# Nanobody design against a tetracycline repressor-like C-terminal domain

The nanobody covered a largely helical surface of the target, a Tetracyclin repressor-like C-terminal domain-containing protein from Streptomyces. This surface mixed alanines and larger hydrophobic side chains with charged ones, and was bordered by a loop near the target's N-terminus. All structures and effects on binding described here were inferred by computation, and none was observed experimentally.

Target sequence: MLESGDGTTYPEPGTDPRAVITAFLRSLRHGLDNPATASALMALAAQADRDPGAAHALAKISEDRHHALNRLLEPSGTQISADDFAQLVGPVMFRRFLDRRPVTDATIDTVVTHWLTSTRQPDGLPS

Starting nanobody: QVQLQESGGGLVQAGGSLRLSCAASGNIFGINSMGWYRQAPGKEREFVAAILSDSTTKYADSVKGRFTISRDNAKNTVYLQMNSLKPEDTAVYYCASWVWPYWGQGTQVTVSS

Backbone model:
Amino acid sequence: MLESGDGTTYPEPGTDPRAVITAFLRSLRHGLDNPATASALMALAAQADRDPGAAHALAKISEDRHHALNRLLEPSGTQISADDFAQLVGPVMFRRFLDRRPVTDATIDTVVTHWLTSTRQPDGLPS
Amino acid sequence: QVQLQESGGGLVQAGGSLRLSCAASGNIFGINSMGWYRQAPGKEREFVAAILSDSTTKYADSVKGRFTISRDNAKNTVYLQMNSLKPEDTAVYYCASWVWPYWGQGTQVTVSS
Repeated sequence: MLESGDGTTYPEPGTDPRAVITAFLRSLRHGLDNPATASALMALAAQADRDPGAAHALAKISEDRHHALNRLLEPSGTQISADDFAQLVGPVMFRRFLDRRPVTDATIDTVVTHWLTSTRQPDGLPS
Repeated sequence: QVQLQESGGGLVQAGGSLRLSCAASGNIFGINSMGWYRQAPGKEREFVAAILSDSTTKYADSVKGRFTISRDNAKNTVYLQMNSLKPEDTAVYYCASWVWPYWGQGTQVTVSS
């Protein structure tokens, strides 16, 4: 089955990094809209300064998401560093948990375009 | 692509046991943190248990000591062993990856008194 039980499709590997990263961020947005998932993640975050096990769990979840994105990008030959991964997911996390404004498709497109532009030549021209 | 297949639900008397399975296919699942969630009639879906990619486990307080989550990486399968079941454990149980926060179709667990 290509869809989850709530109708959302899983991201698929692909040769176009823009398409893959966009689908990944839409998937993340969808998952974070689920209160049970969001609540579990925030409970770990709330405990992390006092509980090394919670801090470890957060780090492993982030690492696993990062590795999953790079697995999807393998057909494109693109690989995303840990710092660049944080730049891609950070705006989604901030909107969901801190300022609580919608993560629109336009927001996601802007994040992906900015990253693609920033990882190319400094003068902004495509190769 | 990732596909989740849940099984093991059913009707059981209070005090009984069930073992749920969540089999996943796809390269991403083998390194992912996995979780079990449940939704009782008229209630919001709630966290039950999680197992991280390094096999660290976490449990909701309501199930600690009664439920055990485990994983067989060779089979890409996560298990939830549920012992000492109570009527309040009656719910649809869903597995999900925390990397891909999608849900399976769920499996019904009904605990009769």

Numbering is sequential along each chain and follows no antibody scheme. At the start, Ser33 in the binder's CDR1 loop and Ser53 in CDR2 hydrogen-bonded to target Asp64. In CDR3, Trp98 lay against target Ala40, Leu44 and Ile61, while Trp100 and Tyr102 reached the target's N-terminal loop. Framework residues Tyr37, Arg45 and Phe47 covered target Ala36 and Ala40. Each step edited the working design, the best so far, and was compared with it.

## CDR1 and CDR2 at target Asp64

Step 1 changed Ser53 to Arg in CDR2, and the result was expected to be a much weaker binder. Serine had hydrogen-bonded to target Asp64, whereas the variant could not be placed reliably on the target. Although arginine can pair with aspartate, its length probably did not suit such a close approach.

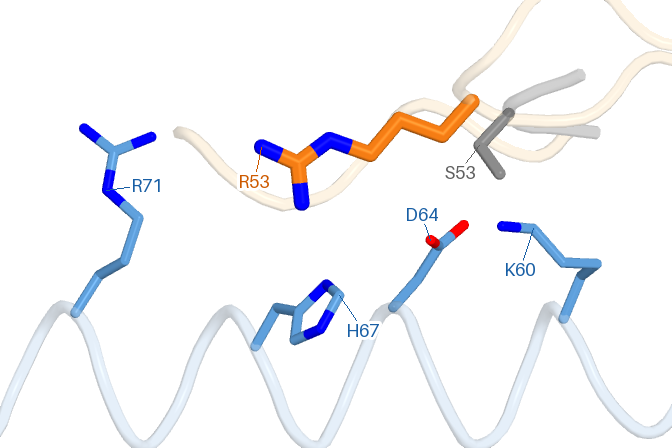
Binder Ser53 to Arg, with the old side chain in gray, the new one in orange, and target Lys60, Asp64, His67 and Arg71 in blue. Each close-up shows one of several predicted models, with close polar atoms joined by dashes; the text follows the consensus of the predictions, so the two can differ.

Step 2 combined Ser33 to Tyr in CDR1 with Thr56 to Gly in CDR2, giving what was expected to be a far weaker binder. Ser33 had hydrogen-bonded to target Asp64, and Thr56 had only grazed target His56. No dependable complex emerged. The tyrosine ring may have crowded the aspartate, but the edits were not tested separately.

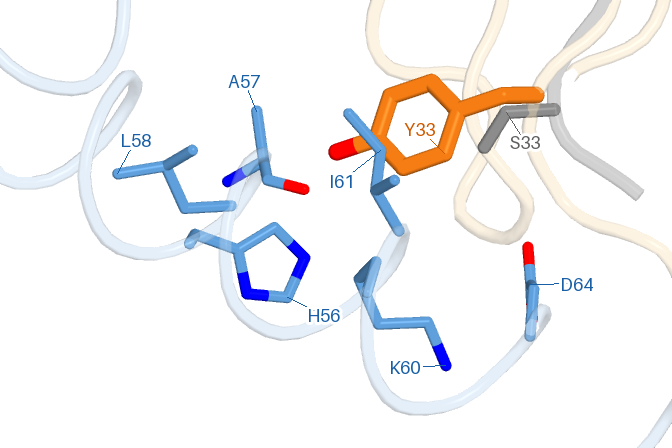
Binder Ser33 to Tyr, superimposed on the earlier pose, beside target Ala57, Lys60, Ile61 and Asp64.

## CDR3 and the surrounding helices

With Asn27 to Trp in CDR1 and Val99 to Asn in CDR3, the step 3 variant was expected to be a much weaker binder. Asn27 had lacked a consistent partner, while Val99 had rested against target Asp64 and Arg65. The variant's placement was uncertain. A polar amide may have been a poor substitute for valine against the carbon portions of those side chains.

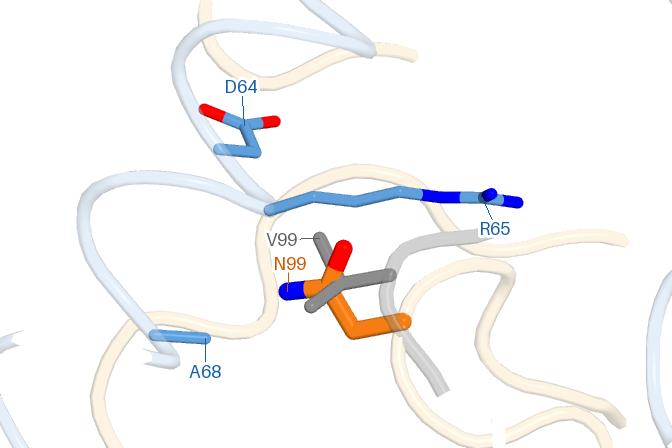
Binder Val99 to Asn near target Asp64, Arg65 and Ala68.

Step 4 changed Ile31 to Leu in CDR1 and Trp100 to Arg in CDR3, and a far weaker binder was expected. Ile31 had made no persistent contact, but Trp100 had nestled among target Tyr10, Pro11, Phe24, Ala68 and Leu72. The variant found no convincing binding position, plausibly because a charged side chain suited that hydrophobic patch poorly.

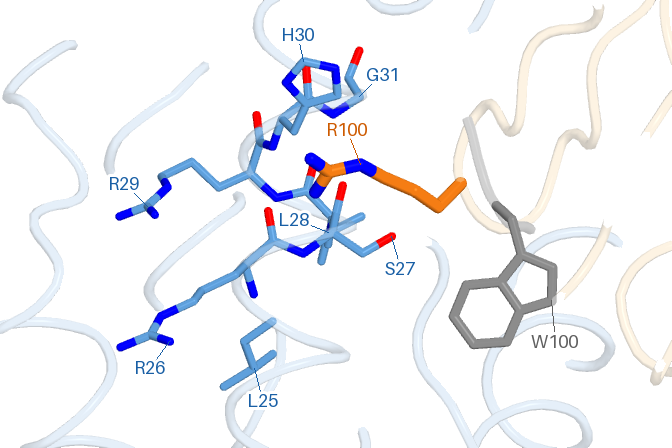
Binder Trp100 to Arg, overlaid on the earlier pose, with target residues Leu25 through Gly31.

Step 5 paired Pro101 to His with Tyr102 to Asn, both in CDR3, and the result was expected to be a stronger binder. Proline had touched only target Gly31; histidine also reached target Leu28 and hydrogen-bonded to target Ser27. Asn102 stayed against target Thr8 and Tyr10 but gave up tyrosine's wider packing and its hydrogen bonds to target Thr9 and Ser27. Elsewhere, binder Lys58 met target Leu44, while binder Gln1, Val99 and Trp103 lost contacts. Histidine's reach may have outweighed these losses. Both edits entered the working design.

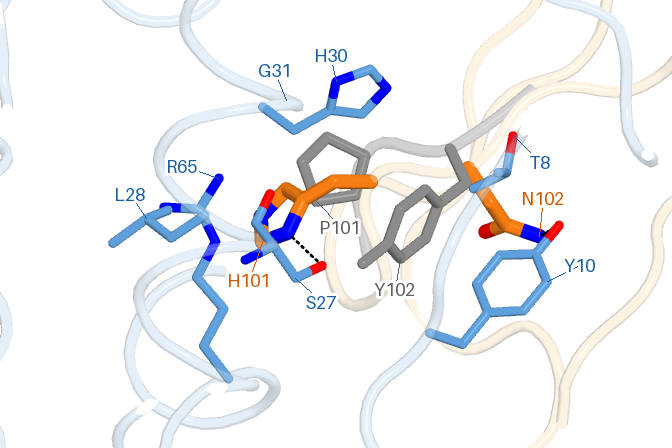
Binder Pro101 to His and Tyr102 to Asn, with target Thr8, Tyr10, Ser27, Leu28 and Gly31.

## The helix face around target Ile61

In step 6, the CDR2 edits Leu52 to Ala and Ser53 to Leu gave what was expected to be a much weaker binder. Leu52 had covered target Ala57 and Ile61, next to the bond between Ser53 and target Asp64. No reliable arrangement was predicted. Alanine offered less hydrophobic surface and leucine had no hydroxyl, so either edit could have been responsible.

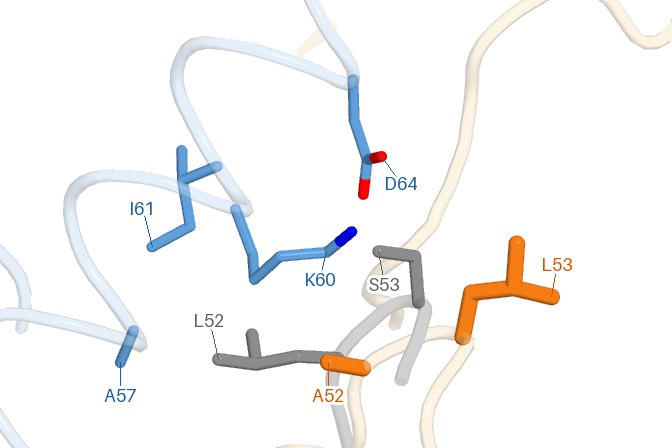
Binder Leu52 to Ala and Ser53 to Leu, placed on the earlier pose, with target Ala57, Lys60, Ile61 and Asp64.

Step 7 changed Asn32 to Phe in CDR1 and Ser53 to Asn in CDR2; this variant was expected to be a far weaker binder. Both original residues had contacted target Asp64, and the edited nanobody could not be positioned with confidence. The space around the aspartate may have been too tight for larger side chains, even a polar one.

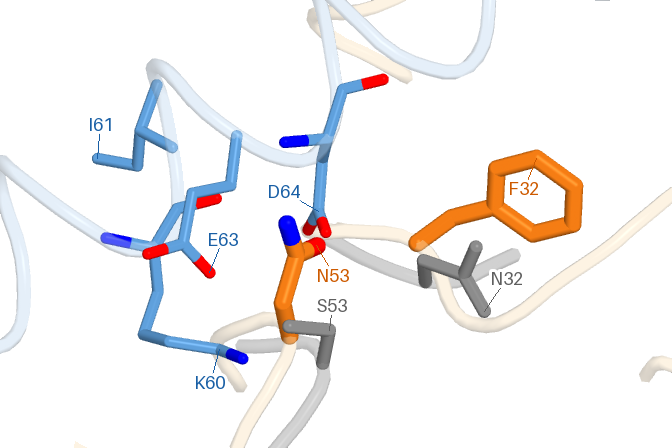
Binder Asn32 to Phe and Ser53 to Asn, superimposed on the earlier pose, near target Lys60, Ile61, Glu63 and Asp64.

Step 8 brought Leu52 to Phe in CDR2 and Trp98 to Pro in CDR3, and a stronger binder was expected. Phenylalanine kept leucine's contacts with target Ala57 and Ile61 and extended to target Lys60. Proline lost tryptophan's packing but preserved the backbone hydrogen bond to target Arg65. Binder Gln1 also bonded to target Glu12, and binder Asn27 and Phe29 met target Pro13. The broader ring and new loop contacts may have compensated for the missing tryptophan. Both edits were carried forward.

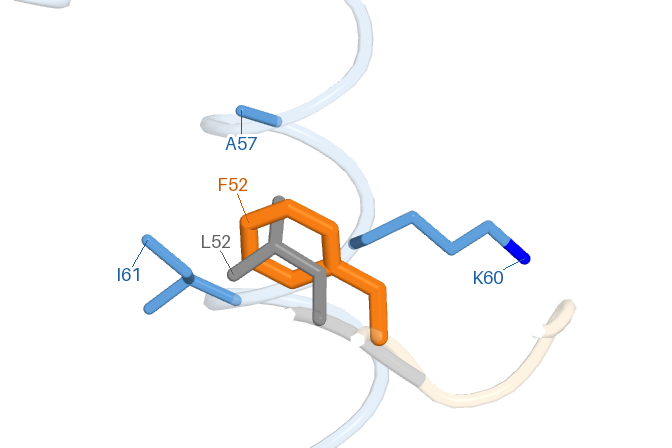
Binder Leu52 to Phe against target Ala57, Lys60 and Ile61.

## The rim and the target's N-terminal loop

After Phe29 to Ile and Ser33 to Glu in CDR1, the step 9 variant was expected to be a much weaker binder. Phe29 had touched target Pro13 and Arg71, and Ser33 had bonded to target Asp64. The nanobody adopted a different pose, in which neither new residue held a steady contact. Repulsion between glutamate and the aspartate was one plausible cause, and loss of the aromatic ring another.

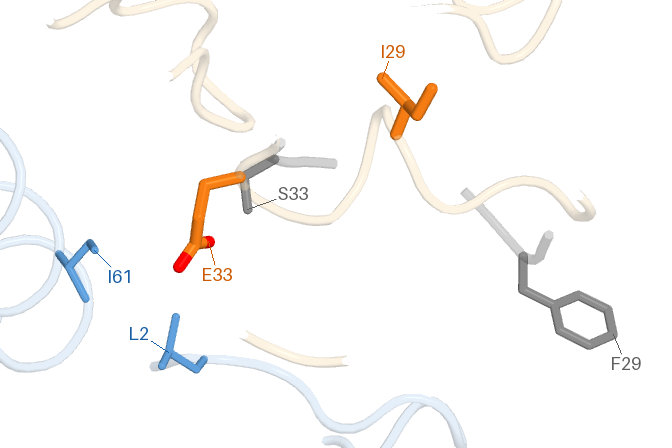
Binder Phe29 to Ile and Ser33 to Glu, with the old binder overlaid on the new pose, and target Leu2 and Ile61.

Step 10 changed Asp54 to Met in CDR2 and His101 to Leu in CDR3, yielding what was expected to be a far weaker binder. Asp54 had hydrogen-bonded to target His56 and lain against target Lys60. His101 had touched target Phe24 and bonded to target Ser27 and the Leu28 backbone. No trustworthy pose remained, perhaps because the nonpolar replacements could not reproduce those bonds.

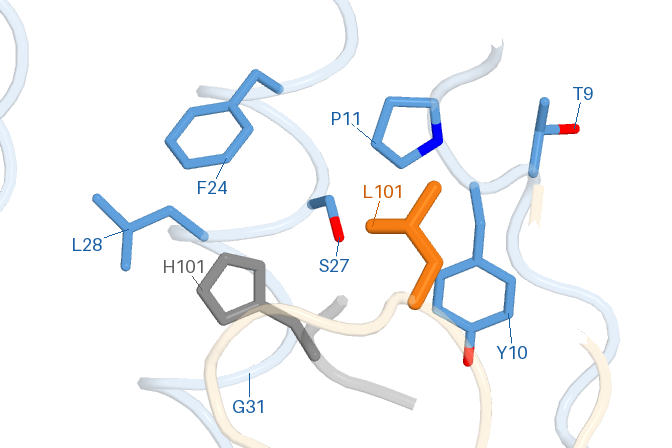
Binder His101 to Leu, set on the earlier pose, among target Tyr10, Phe24, Ser27, Leu28 and Gly31.

For step 11, Asn32 to Thr in CDR1 accompanied Asn102 to Leu in CDR3, and the variant was expected to be a weaker binder. Threonine only brushed target Asp64, where asparagine had packed, while leucine remained against target Tyr10. The pose shifted, and contacts with target Glu12, Pro13 and Ala36 disappeared. The cost may therefore have been spread across the interface.

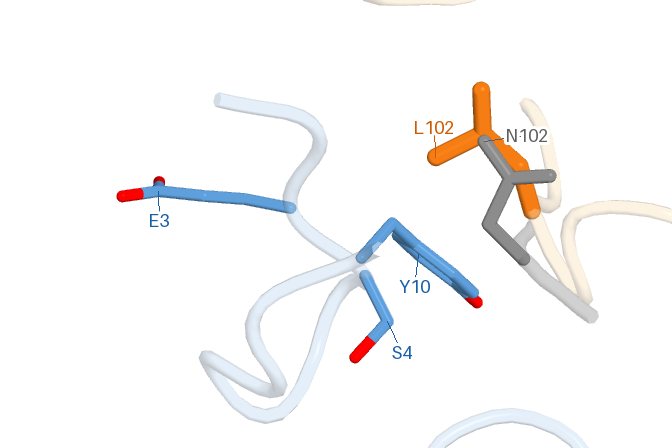
Binder Asn102 to Leu beside target Glu3, Ser4 and Tyr10.

## CDR2 and CDR3 across the helical surface

Step 12 joined Thr56 to Ser in CDR2 with Pro98 to Gln in CDR3, producing what was expected to be a stronger binder. Position 56 kept its hydrogen bond to target His56, and position 98 its backbone bond to target Arg65. Binder Trp100 picked up target Pro11, while binder Gln1 and Asn27 let go of target Glu12 and Pro13. These contacts did not clearly explain the gain. The working design took both edits.

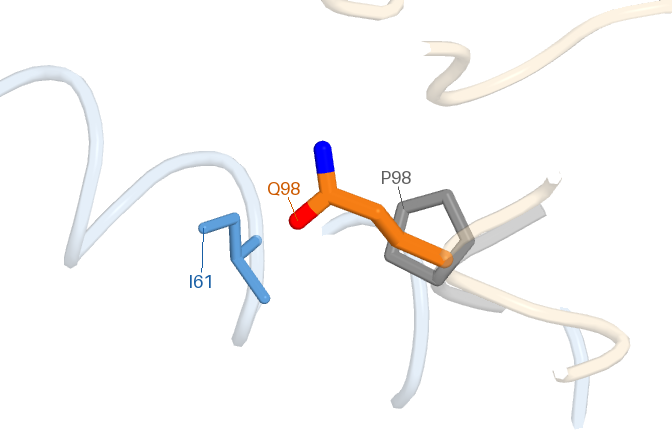
Binder Pro98 to Gln near target Ile61.

In step 13, Phe52 to Tyr and Ser53 to Tyr in CDR2 led to a design expected to be a much weaker binder. Phe52 had spanned target Ala57, Lys60 and Ile61, and Ser53 had held target Asp64 through both backbone and side chain. The variant had no well-defined placement. Adjacent tyrosines were probably too bulky this close to the helix.

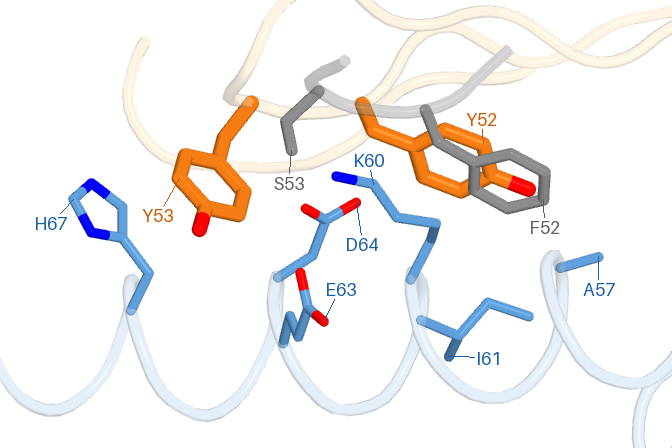
Binder Phe52 to Tyr and Ser53 to Tyr, with target Ala57, Lys60, Ile61 and Asp64.

Step 14 changed only Phe52 to Val, and a far weaker binder was expected. Valine still touched target Ala57, Lys60 and Ile61. Binder Lys58 gained a hydrogen bond to target Gln47, and binder Phe29 left target Pro13. With the partners of position 52 unchanged, the contacts explained little, though a short, branched side chain presumably covered them less fully.

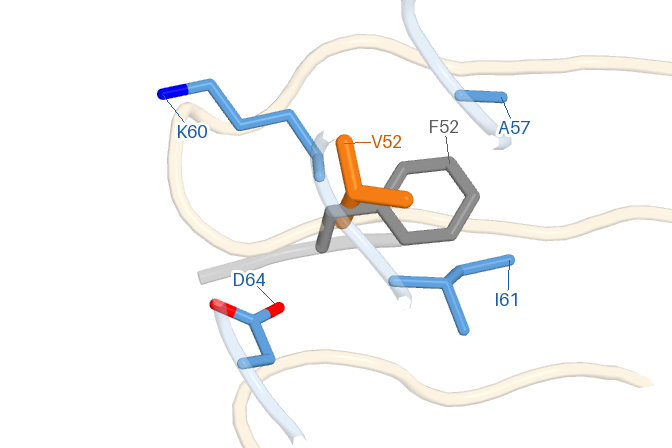
Binder Phe52 to Val facing target Ala57, Lys60, Ile61 and Asp64.

The single CDR3 edit of step 15, His101 to Ala, was expected to make a weaker binder. Histidine had lain across target Ser27, Leu28 and Gly31, of which alanine reached only Gly31. A new hydrogen bond between binder Ser53 and target Lys60 apparently did not offset the lost coverage.

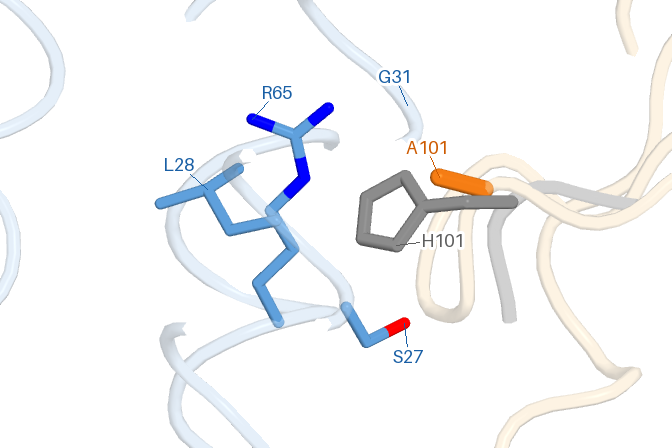
Binder His101 to Ala with target Ser27, Leu28, Gly31 and Arg65.

Step 16 changed Gln98 to Trp in CDR3, and the result was expected to be a much stronger binder. The backbone bond to target Arg65 persisted, and the indole added packing against target Thr37, Ala40, Leu41 and Ile61. Binder Ser33 gained a backbone bond to target Asp64 and binder Lys58 met target Ala54, although binder Phe29 lost target Pro13. Covering this mostly hydrophobic patch between helices was the likeliest source of the gain. The edit, which restored the starting residue, was kept.

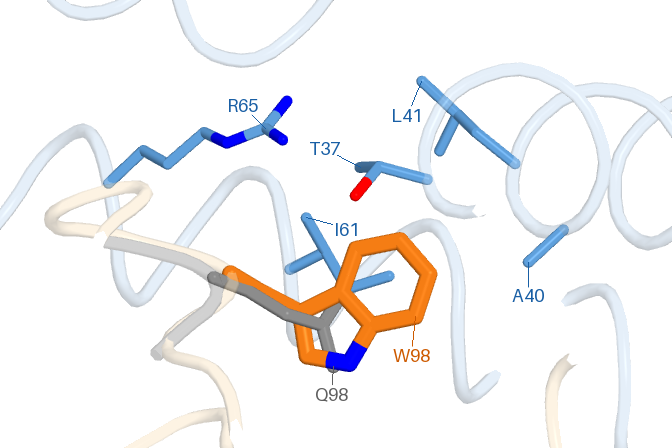
Binder Gln98 to Trp among target Thr37, Ala40, Leu41, Ile61 and Arg65.

With Phe29 to Tyr in CDR1 and Phe52 to Tyr in CDR2, step 17 gave what was expected to be a far weaker binder. Phe29 had rested on target Arg71 and Leu72, and Phe52 on target Ala57, Lys60 and Ile61. The complex could no longer be modelled reliably. Each edit added just a hydroxyl, suggesting that at least one site lacked room or a polar partner for it.

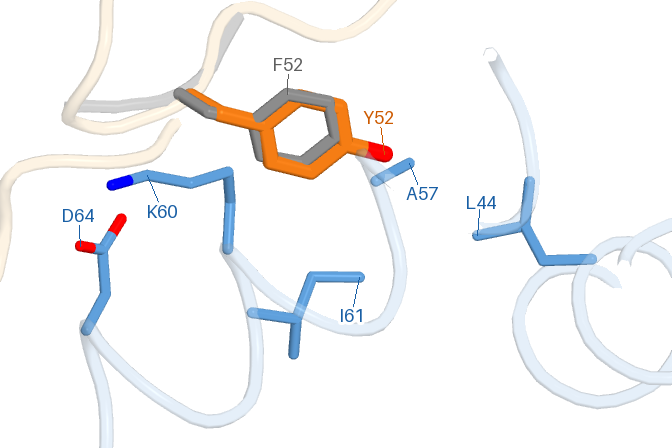
Binder Phe52 to Tyr, overlaid on the earlier pose, with target Leu44, Ala57, Lys60, Ile61 and Asp64.

## The interface as a whole

The best design came from step 16 and was expected to be a much stronger binder than the starting nanobody, with a confidently predicted interface. Its net edits were Leu52 to Phe, Thr56 to Ser, Pro101 to His and Tyr102 to Asn.

Final nanobody: QVQLQESGGGLVQAGGSLRLSCAASGNIFGINSMGWYRQAPGKEREFVAAIFSDSSTKYADSVKGRFTISRDNAKNTVYLQMNSLKPEDTAVYYCASWVWHNWGQGTQVTVSS

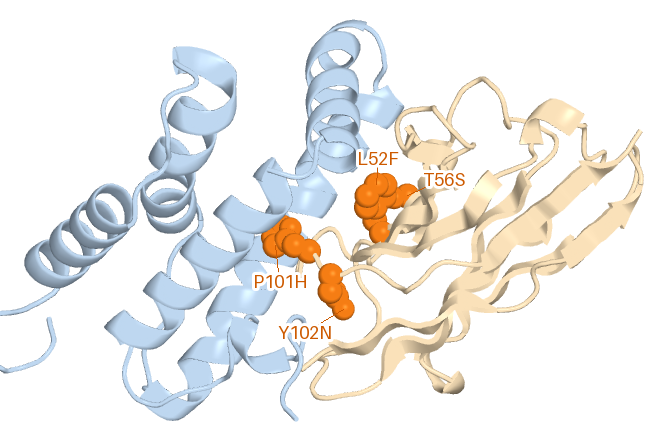
The final complex, with the target in pale blue, the binder in pale orange, and side chains that differ from the start as orange spheres.

The predictions favored small hydrogen-bonding residues at target Asp64, supplied by binder Ser33 and Ser53. Every variant that enlarged either fared much worse, although only Ser53 to Arg was tested alone. On the neighboring hydrophobic surface they favored aromatic rings: binder Phe52 over target Ala57, Lys60 and Ile61, and binder Trp98 between target Ala40 and Ile61. Position 98 tolerated proline and glutamine, but tryptophan far outperformed glutamine. Binder His101 was preferred to alanine against target Ser27 and Leu28.

With less certainty, because the evidence came from paired edits, the predictions also favored keeping binder Phe29, Val99 and Trp100 for packing, and Asn32 and Asp54 as polar partners. The individual contributions of binder Ser56 and Asn102 remained unresolved. The changes the predictions disfavored were bulk or charge beside target Asp64, valine or alanine at binder position 52, and, again only in pairs, tyrosine at 52 or polar replacements at 99 and 100.